The EthD domain-containing protein poses a problem of shape and polarity. The site considered here combines helices rich in small and nonpolar side chains, several acidic residues and a short strand. An antibody must cover the nonpolar surface while accommodating the polar groups around it.

Target sequence: MVYQLTALYHHPDDVAAFEKHYTETHVPLTLALPGIRSLDVQRLGPGLDGSEPAYHQVVTLTFDSAEAVAQALATPAGETVLADIPNAAPNGVEILAGEVRSHL

Starting antibody Fv: VH: QVQLVQSGAEVKETGESLNISCKVSGNIFILSYVSWVRQMPGNGLEWMGRINLYILGTNYRPSFQGHVTISADKSTSTAYLQWRSLKASDTAMYYCARRNYDLTRVRPGTFLNEIWGQGTMVTVSS VL: EIVMTQSPLTLPVTPGAPASISCRSSQSPPNPVANRLIDWYLQKPGQSPQLLIYLASYRASGVPDRFSGSGSGTDFTLKISRVEAEDVGVYYCMQGFGTSDFGQGTRLEIK

Predicted structure:
Amino acid sequence: MVYQLTALYHHPDDVAAFEKHYTETHVPLTLALPGIRSLDVQRLGPGLDGSEPAYHQVVTLTFDSAEAVAQALATPAGETVLADIPNAAPNGVEILAGEVRSHL
Amino acid sequence: QVQLVQSGAEVKETGESLNISCKVSGNIFILSYVSWVRQMPGNGLEWMGRINLYILGTNYRPSFQGHVTISADKSTSTAYLQWRSLKASDTAMYYCARRNYDLTRVRPGTFLNEIWGQGTMVTVSS
Amino acid sequence: EIVMTQSPLTLPVTPGAPASISCRSSQSPPNPVANRLIDWYLQKPGQSPQLLIYLASYRASGVPDRFSGSGSGTDFTLKISRVEAEDVGVYYCMQGFGTSDFGQGTRLEIK
């Protein structure tokens, strides 16, 4: 694993509608990205102190490199994923990116 | 702020070559696209093609492929539109446009921004 | 390559009145999400085009809320709830899936 995108989804107003759209529409679009190695969805629960999570879910996409991400997003599949982001994240999403250094 | 600065107006003759430029301010990132758009005198807008400034991949409208070349220089953040042999029908205003996405925070009105250059007038006399 | 057909091509409007511009595509992309890659532009006299609406219905930054976009499939509409003098210019729709294809333009005029 060389390069990851991390998406932090804000809590939706309608959780059922969010889960339906995300699972049925956004996930299949994202999995169609050329060069994607993995898509992992972490549905957040209470923090280690029992507090409510700040985000609804954290999603990690893995690619070989930043160049691989750029290549994927330049395709018709990439155009479609980008077009769906406002639908998939009705209250917003924050997307972070970086190289991965493994210490194991 | 991202700002697109295009090269100045050109007066050329049929058969001459031409290279016009579009300078993009700010960092080139994964989603750094520049499109070229033609507007012939008295006519509407025609998309000619685009380039991804990060990977240098191009996509052309078929009618322009082979007639023009879209290229870029990553080190200067500059996109180019080039002709090897101008035709009188190339007389037009040429715009560049960059589409910028705010993937850090997706909100209505801020997800997508698009900045246009001022245009480059190209006049080709026979 | 998709042909985008606008109507009307010329739209005279009294200031303060509503306006509506239609845009029809020759075909729809297979994916319903890609179908909404429809943008609207205004080119004011002597100026570069400016983005008004993206993804069929989202207003670009700084665009007044009197502008709205709607539609799906092959039929899309730009509406101006109350036309102002500064809205004069040529309006273009554009589909952005794969290639980009502009409509022929609608000239909005004050009558």
């Amino acid at each position: 694993m060389v390069y990851q995108l991390t998406a932090l989804y804000h809590h939706p107003d309608d959780v059922a509608a969010f889960e339906k759209h995300y699972t049925e529409t956004h996930v299949p679009l994202t999995l169609a990205l050329p060069g994607i190695r993995s898509l992992d969805v972490q549905r957040l629960g209470p923090g280690l102190d029992g507090s409510e999570p700040a985000y609804h879910q954290v999603v990690t996409l893995t690619f070989d490199s930043a160049e691989a991400v750029a290549q994927a997003l330049a395709t018709p599949a990439g155009e479609t994923v980008l077009a769906d982001i406002p639908n998939a994240a009705p209250n917003g999403v924050e997307i972070l990116a970086g190289e991965v250094r493994s210490h194991l | 702020q991202v700002q697109l600065v295009q090269s100045g107006a050109e007066v050329k003759e049929t058969g001459e070559s031409l290279n016009i430029s579009c300078k993009v301010s700010g960092n080139i990132f994964i989603l750094s696209y520049v499109s070229w758009v033609r507007q012939m005198p008295g006519n509407g807008l025609e998309w000619m093609g685009r380039i991804n400034l990060y990977i240098l991949g191009t996509n052309y409208r078929p009618s322009f492929q082979g007639h023009v070349t879209i290229s870029a220089d990553k080190s200067t953040s500059t996109a180019y539109l080039q002709w090897r042999s101008l035709k009188a029908s190339d007389t037009a205003m040429y715009y560049c446009a960059r589409r910028n996405y705010d993937l850090t925070r997706v909100r209505p009105g801020t997800f997508l921004n698009e900045i246009w250059g001022q245009g480059t007038m190209v006049t080709v006399s026979s | 390559e998709i042909v985008m057909t606008q109507s009307p091509l010329t739209l005279p409007v009294t200031p303060g009145a509503p306006a509506s511009i239609s845009c029809r595509s020759s075909q729809s992309p297979p994916n319903p999400v890609a179908n909404r890659l429809i943008d609207w532009y205004l080119q004011k006299p002597g100026q570069s085009p400016q983005l008004l609406i993206y993804l069929a219905s989202y207003r670009a930054s700084g665009v007044p809320d009197r502008f709205s976009g709607s539609g799906s499939g092959t039929d899309f509409t730009l509406k101006i709830s109350r036309v102002e003098a500064e809205d004069v210019g040529v309006y273009y729709c554009m589909q952005g899936f794969g290639t980009s294809d502009f409509g022929q333009g609608t000239r909005l005029e004050i009558k």

All structures and outcomes below are predictions from a structural model, plausible but untested by experiment. Residues are numbered sequentially along each chain. Each step mutates the best design so far, called the parent.

## Step 1: Positions 30, 105 and 98

With heavy-chain isoleucine 30 to leucine, heavy-chain arginine 105 to tyrosine and light-chain glycine 98 to histidine installed, the binder is predicted to be equivalent. Leu30 in CDR-H1 adds target Ala66, Tyr105 in CDR-H3 covers target His10 and Gly92 through Glu94, and His98 in CDR-L3 reaches target Pro76. The extra contact brings no evident benefit, and the parent stays.

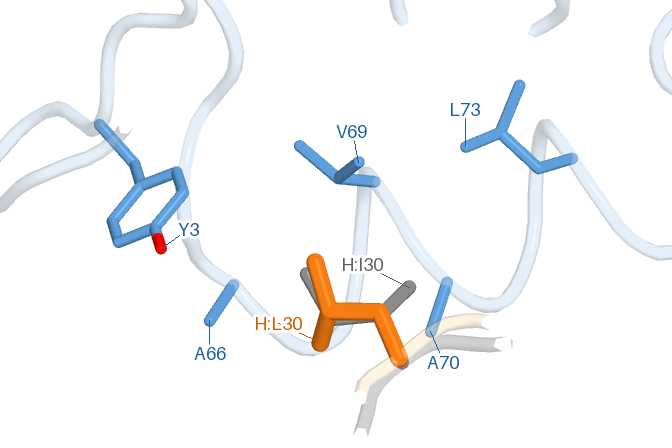
Heavy-chain isoleucine 30 to leucine beside target Ala66, Val69 and Ala70, with the old side chain gray, the new orange and the target blue. The close-ups each come from a single predicted structure, whose polar contacts are dashed; the text follows the consensus of the predictions, so the two can differ.

## Step 2: Positions 97 and 98

Engineered into the parent, light-chain phenylalanine 97 to arginine and glycine 98 to aspartate loosen predicted binding. Arg97 gives up the ring's packing against target Pro76. Asp98 keeps the backbone hydrogen bond to target Glu79 but brings two negative charges together, a likely penalty.

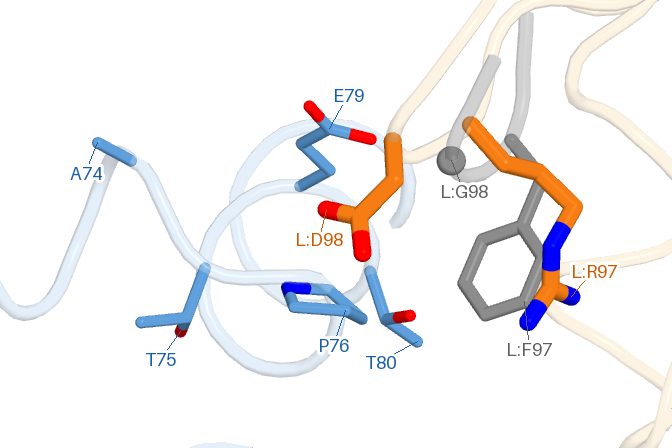
Light-chain phenylalanine 97 to arginine and glycine 98 to aspartate near target Pro76 and Glu79.

## Step 3: Positions 103 and 98

The model says heavy-chain leucine 103 to glycine with light-chain glycine 98 to alanine greatly weakens the interface. In the parent, Leu103 of CDR-H3 rests against target Leu82 and Ile95 and pairs its backbone with Ile95. Glycine removes the side chain and may loosen the loop, but the mutant cannot be placed reliably, so its contacts are unknown.

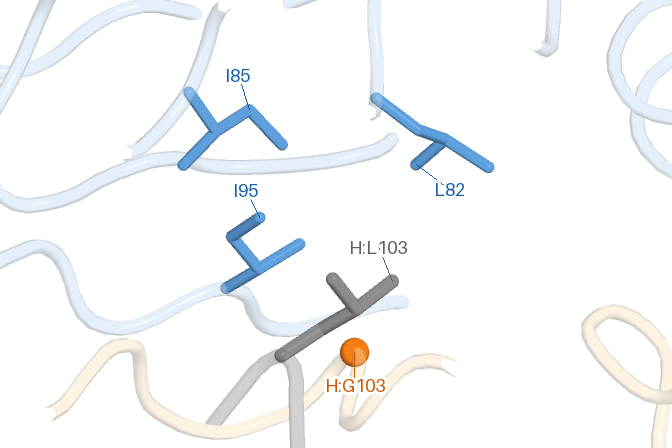
Heavy-chain leucine 103 to glycine near target Leu82, Ile85 and Ile95.

## Step 4: Positions 33, 101 and 104

Put simply, heavy-chain tyrosine 33 to phenylalanine, tyrosine 101 to phenylalanine and threonine 104 to valine leave the modelled grip about as before. Phe33 settles against target Ala74, and Val104 gains a backbone hydrogen bond with target Ile95. Phe101 still meets target Leu82, suggesting that this contact needs no hydroxyl.

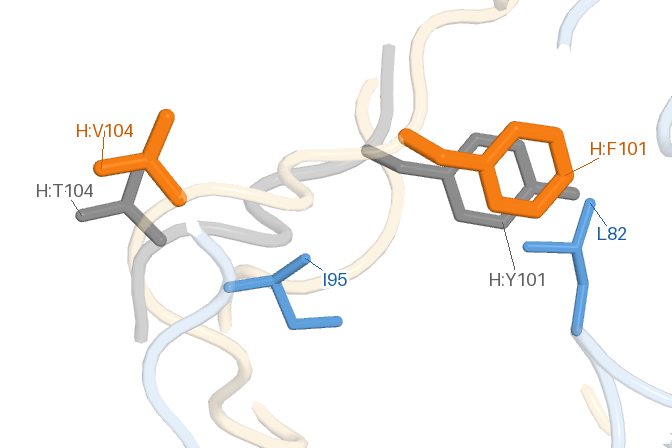
Heavy-chain threonine 104 to valine and tyrosine 101 to phenylalanine near target Leu82 and Ile95.

## Step 5: Positions 52 and 55

With heavy-chain asparagine 52 to tyrosine and isoleucine 55 to valine in CDR-H2, an equivalent binder is expected. Unlike the asparagine, Tyr52 reaches target Ala74 and hydrogen-bonds to Glu79, while Val55 retains target Ala70 and Gln71. Light-chain Leu37 loses contact with target Glu79, perhaps offsetting the gain.

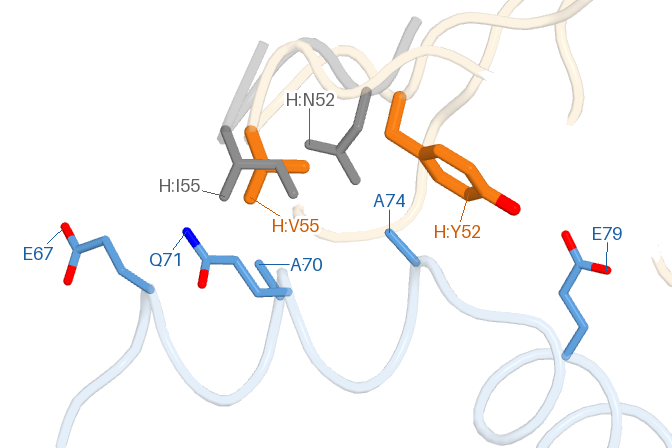
Heavy-chain asparagine 52 to tyrosine and isoleucine 55 to valine near target Ala70, Ala74 and Glu79.

## Step 6: Positions 52, 36 and 37

Introduced together, heavy-chain asparagine 52 to glutamate and light-chain arginine 36 to glutamate and leucine 37 to isoleucine tighten predicted binding. In CDR-L1, Glu36 hydrogen-bonds to target Asn87, whereas arginine had no stable partner. Ile37 keeps target Glu79 and Ala83, and Glu52 still only grazes target Ala70. The new bond is the visible change, but no mutation can be credited alone. This design becomes the parent.

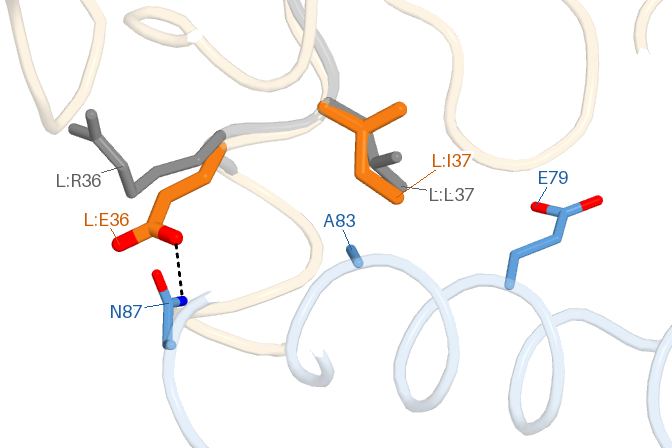
Light-chain arginine 36 to glutamate and leucine 37 to isoleucine near target Glu79, Ala83 and Asn87.

## Step 7: Positions 30, 33 and 34

In the model, heavy-chain isoleucine 30 to leucine with light-chain valine 33 to leucine and alanine 34 to tyrosine severely weakens the interface. Val33 nestles among target Leu29, Thr80, Ala83 and Asp84. Leu33 shifts to target Thr25 while Tyr34 takes over part of the vacated surface, and Leu30 only skims its helix. The added bulk in CDR-L1 probably displaces the binder.

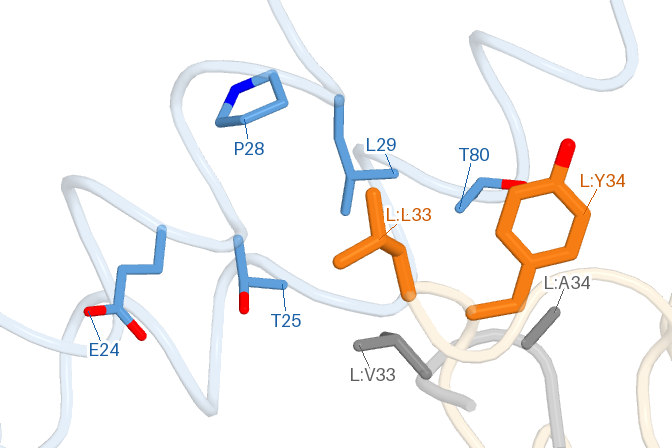
Light-chain valine 33 to leucine and alanine 34 to tyrosine near target Thr25, Leu29 and Thr80, with the old binder overlaid on the new pose.

## Step 8: Positions 103 and 98

Heavy-chain leucine 103 to phenylalanine and light-chain glycine 98 to leucine make the modelled binder stick less tightly. Phe103 touches target Leu82 and Ile95 but loses the backbone bond to Ile95. Leu98 adds packing along target Ala74 through Pro76, while heavy-chain Arg50 loses its salt bridge to target Glu79. The new packing apparently cannot repay the lost polar bonds.

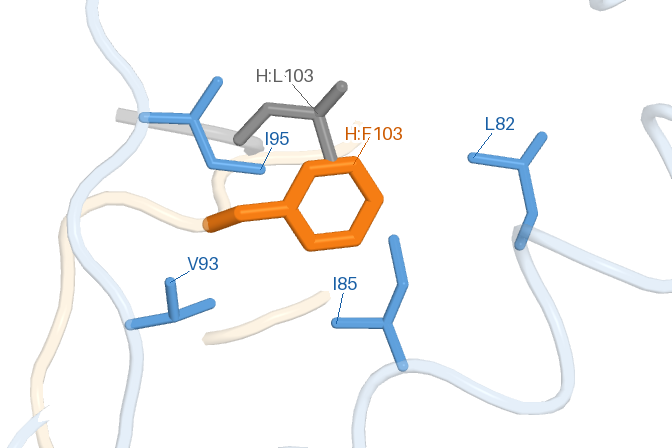
Heavy-chain leucine 103 to phenylalanine near target Leu82 and Ile95.

## Step 9: Positions 106 and 33

With heavy-chain valine 106 to methionine and light-chain valine 33 to tryptophan installed, the binder is predicted to be far inferior. Met106 in CDR-H3 keeps valine's contacts with target Ile85 and Val93 and adds Ile95. Trp33 reaches target Thr25 but abandons Thr80, Ala83 and Asp84, again suggesting a niche too small for a larger residue.

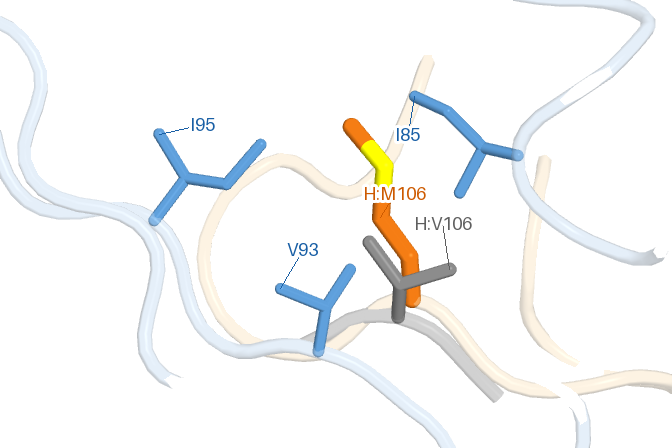
Heavy-chain valine 106 to methionine near target Ile85, Val93 and Ile95.

## Step 10: Positions 30, 105 and 97

Built into the parent, heavy-chain isoleucine 30 to serine, heavy-chain arginine 105 to lysine and light-chain phenylalanine 97 to tryptophan loosen computed binding. Trp97 adds hydrogen bonds to target Pro76 and Thr80, and Lys105 remains peripheral. However, small, polar Ser30 leaves target Ala66, Val69 and Ala70, and heavy-chain Leu103 loses its backbone bond. These losses plausibly dominate.

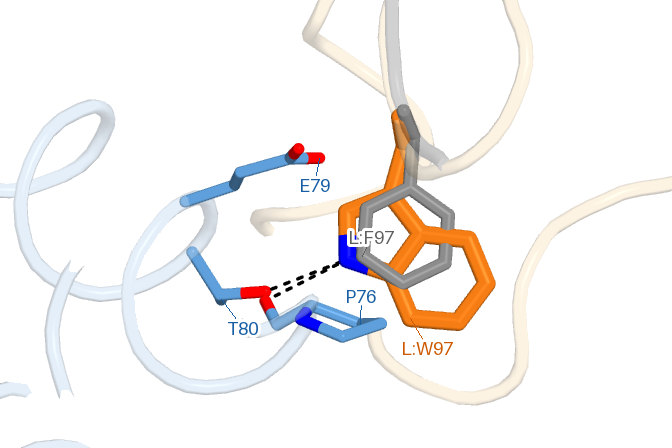
Light-chain phenylalanine 97 to tryptophan near target Pro76, Glu79 and Thr80.

## Step 11: Positions 50 and 106

The model says heavy-chain arginine 50 to leucine and valine 106 to leucine sharply weaken the interface. Uncharged Leu50 in CDR-H2 cannot form the salt bridge with target Glu79. Leu106 moves toward target Ala89 and Gly92, and the backbone bonds to target Val93 and Ile95 both disappear. Either disruption could be costly.

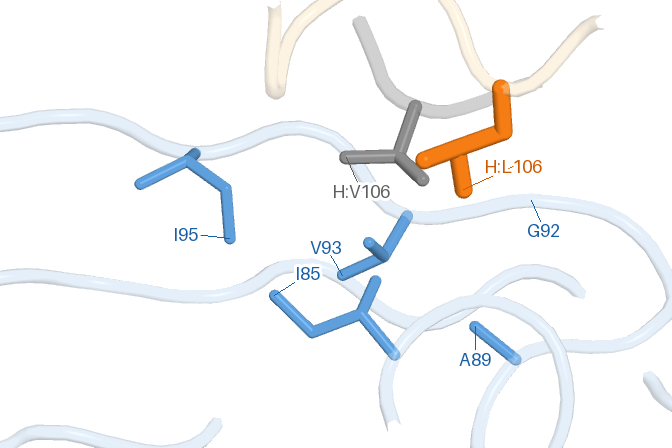
Heavy-chain valine 106 to leucine near target Ile85, Ala89, Gly92 and Val93.

## Step 12: Positions 103, 111 and 55

Heavy-chain leucine 103 to methionine and phenylalanine 111 to tyrosine, with light-chain leucine 55 to aspartate, leave the predicted hold much as before. Flexible Met103 preserves both packing and backbone pairing with target Ile95. Tyr111 in CDR-H3 hydrogen-bonds to the backbone of target Leu82, possibly compensating as Asp55 in CDR-L2 lets go of target Pro86.

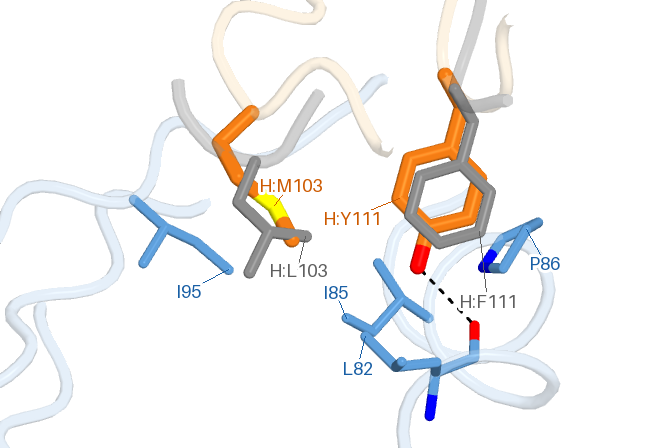
Heavy-chain leucine 103 to methionine and phenylalanine 111 to tyrosine near target Leu82, Pro86 and Ile95.

## Step 13: Positions 111 and 36

With heavy-chain phenylalanine 111 to leucine and light-chain glutamate 36 to arginine installed, the binder is predicted to be superior. Leu111 keeps target Pro86 but releases Leu82 and Ile85, and restored Arg36 forfeits the bond to target Asn87. The contacts do not explain the gain, though that bond is evidently dispensable. This design becomes the parent.

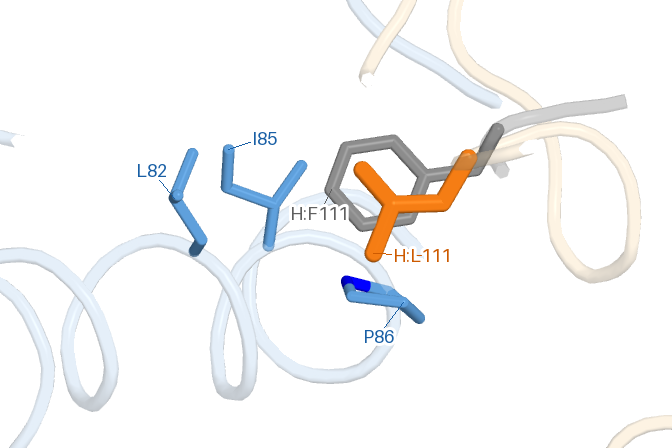
Heavy-chain phenylalanine 111 to leucine near target Leu82, Ile85 and Pro86.

## Step 14: Positions 101, 110 and 36

Engineered into the new parent, heavy-chain tyrosine 101 to phenylalanine, heavy-chain threonine 110 to asparagine and light-chain arginine 36 to glutamate preserve predicted binding. Phe101 holds target Leu82, and position 110 in CDR-H3 makes no lasting contact either way. Glu36 recovers its bond to target Asn87 without apparent advantage.

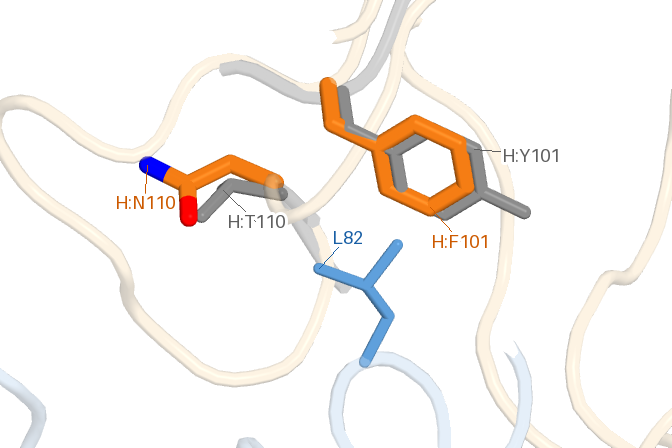
Heavy-chain tyrosine 101 to phenylalanine and threonine 110 to asparagine, shown with target Leu82.

## Step 15: Positions 54, 101 and 103

According to the model, heavy-chain tyrosine 54 to arginine, tyrosine 101 to tryptophan and leucine 103 to tryptophan weaken the interface. Arg54 in CDR-H2 keeps target Ala70 but loses Ala66 and Glu67, while Trp101 stays on target Leu82. Trp103 reaches target Leu73 yet, like phenylalanine, lacks the backbone bond to Ile95. A ring here may hold the two backbones apart.

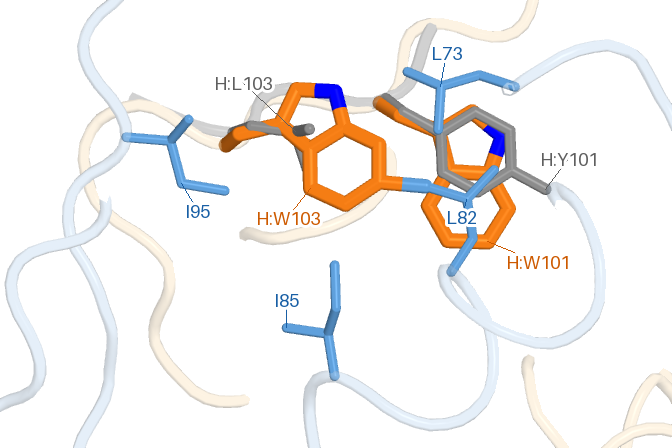
Heavy-chain tyrosine 101 to tryptophan and leucine 103 to tryptophan near target Leu73, Leu82 and Ile95.

## Step 16: Positions 111, 58 and 96

Put simply, heavy-chain leucine 111 to phenylalanine with light-chain tyrosine 58 to leucine and glycine 96 to alanine leaves the modelled binder sticking about as before. Phe111 regains target Leu82 and Ile85 as heavy-chain Tyr101 loses Leu82, perhaps an even trade. Leu58 in CDR-L2 retains target Pro86, and Ala96 in CDR-L3 still only brushes target Glu79.

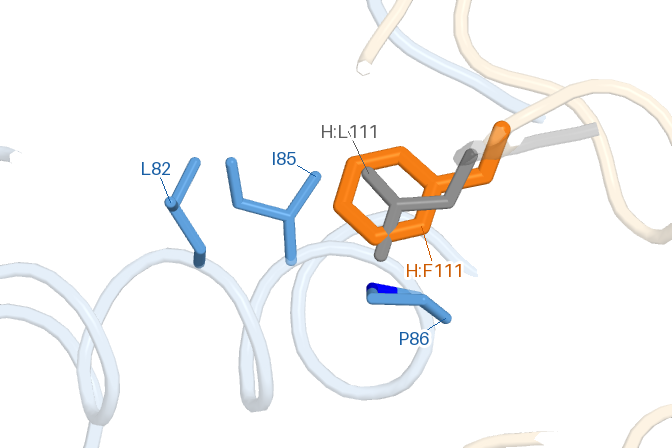
Heavy-chain leucine 111 to phenylalanine near target Leu82, Ile85 and Pro86.

## What the target asks of a binder

The best design comes from step 13 and carries heavy-chain Glu52 and Leu111 and light-chain Ile37. Its interface is modelled with confidence, and it is predicted to bind better than the start.

Final sequence: VH: QVQLVQSGAEVKETGESLNISCKVSGNIFILSYVSWVRQMPGNGLEWMGRIELYILGTNYRPSFQGHVTISADKSTSTAYLQWRSLKASDTAMYYCARRNYDLTRVRPGTLLNEIWGQGTMVTVSS VL: EIVMTQSPLTLPVTPGAPASISCRSSQSPPNPVANRIIDWYLQKPGQSPQLLIYLASYRASGVPDRFSGSGSGTDFTLKISRVEAEDVGVYYCMQGFGTSDFGQGTRLEIK

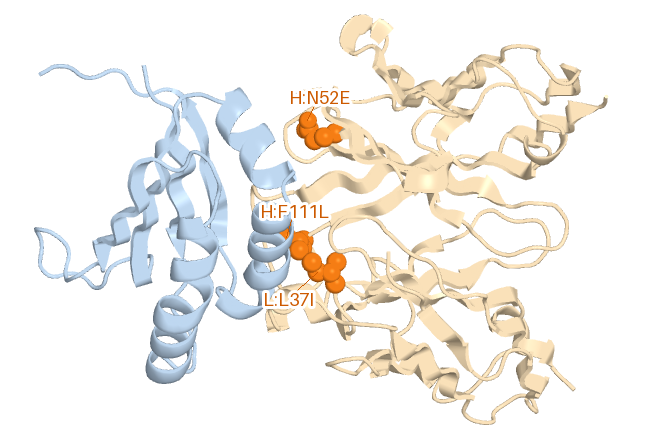
The final complex, with the target pale blue, the binder pale orange and side chains that differ from the start as orange spheres.

Because mutations come in groups, preferences at single positions are inferences. The predictions most consistently favor backbone pairing of heavy-chain residues 103 and 106 with target Ile95 and Val93. Leucine or methionine suits 103 and valine suits 106, whereas glycine or aromatic rings at 103 and longer side chains at 106 appear only in poorer designs.

Along the helices, the predictions favor fitted, largely nonpolar side chains. Heavy-chain Ile30, Tyr54 and Ile55 surround target Ala70, heavy-chain Leu31 and Tyr101 meet target Leu82, and heavy-chain Leu111 suffices at target Pro86. Compact light-chain Val33 fits between target Leu29 and Ala83, while light-chain Phe97 covers target Pro76.

They disfavor extra bulk at light-chain 33, an acid at light-chain 98 beside target Glu79, and a small polar residue at heavy-chain 30. Added contact alone does not improve predicted binding, and every design that loses the backbone bond to target Ile95 fares worse.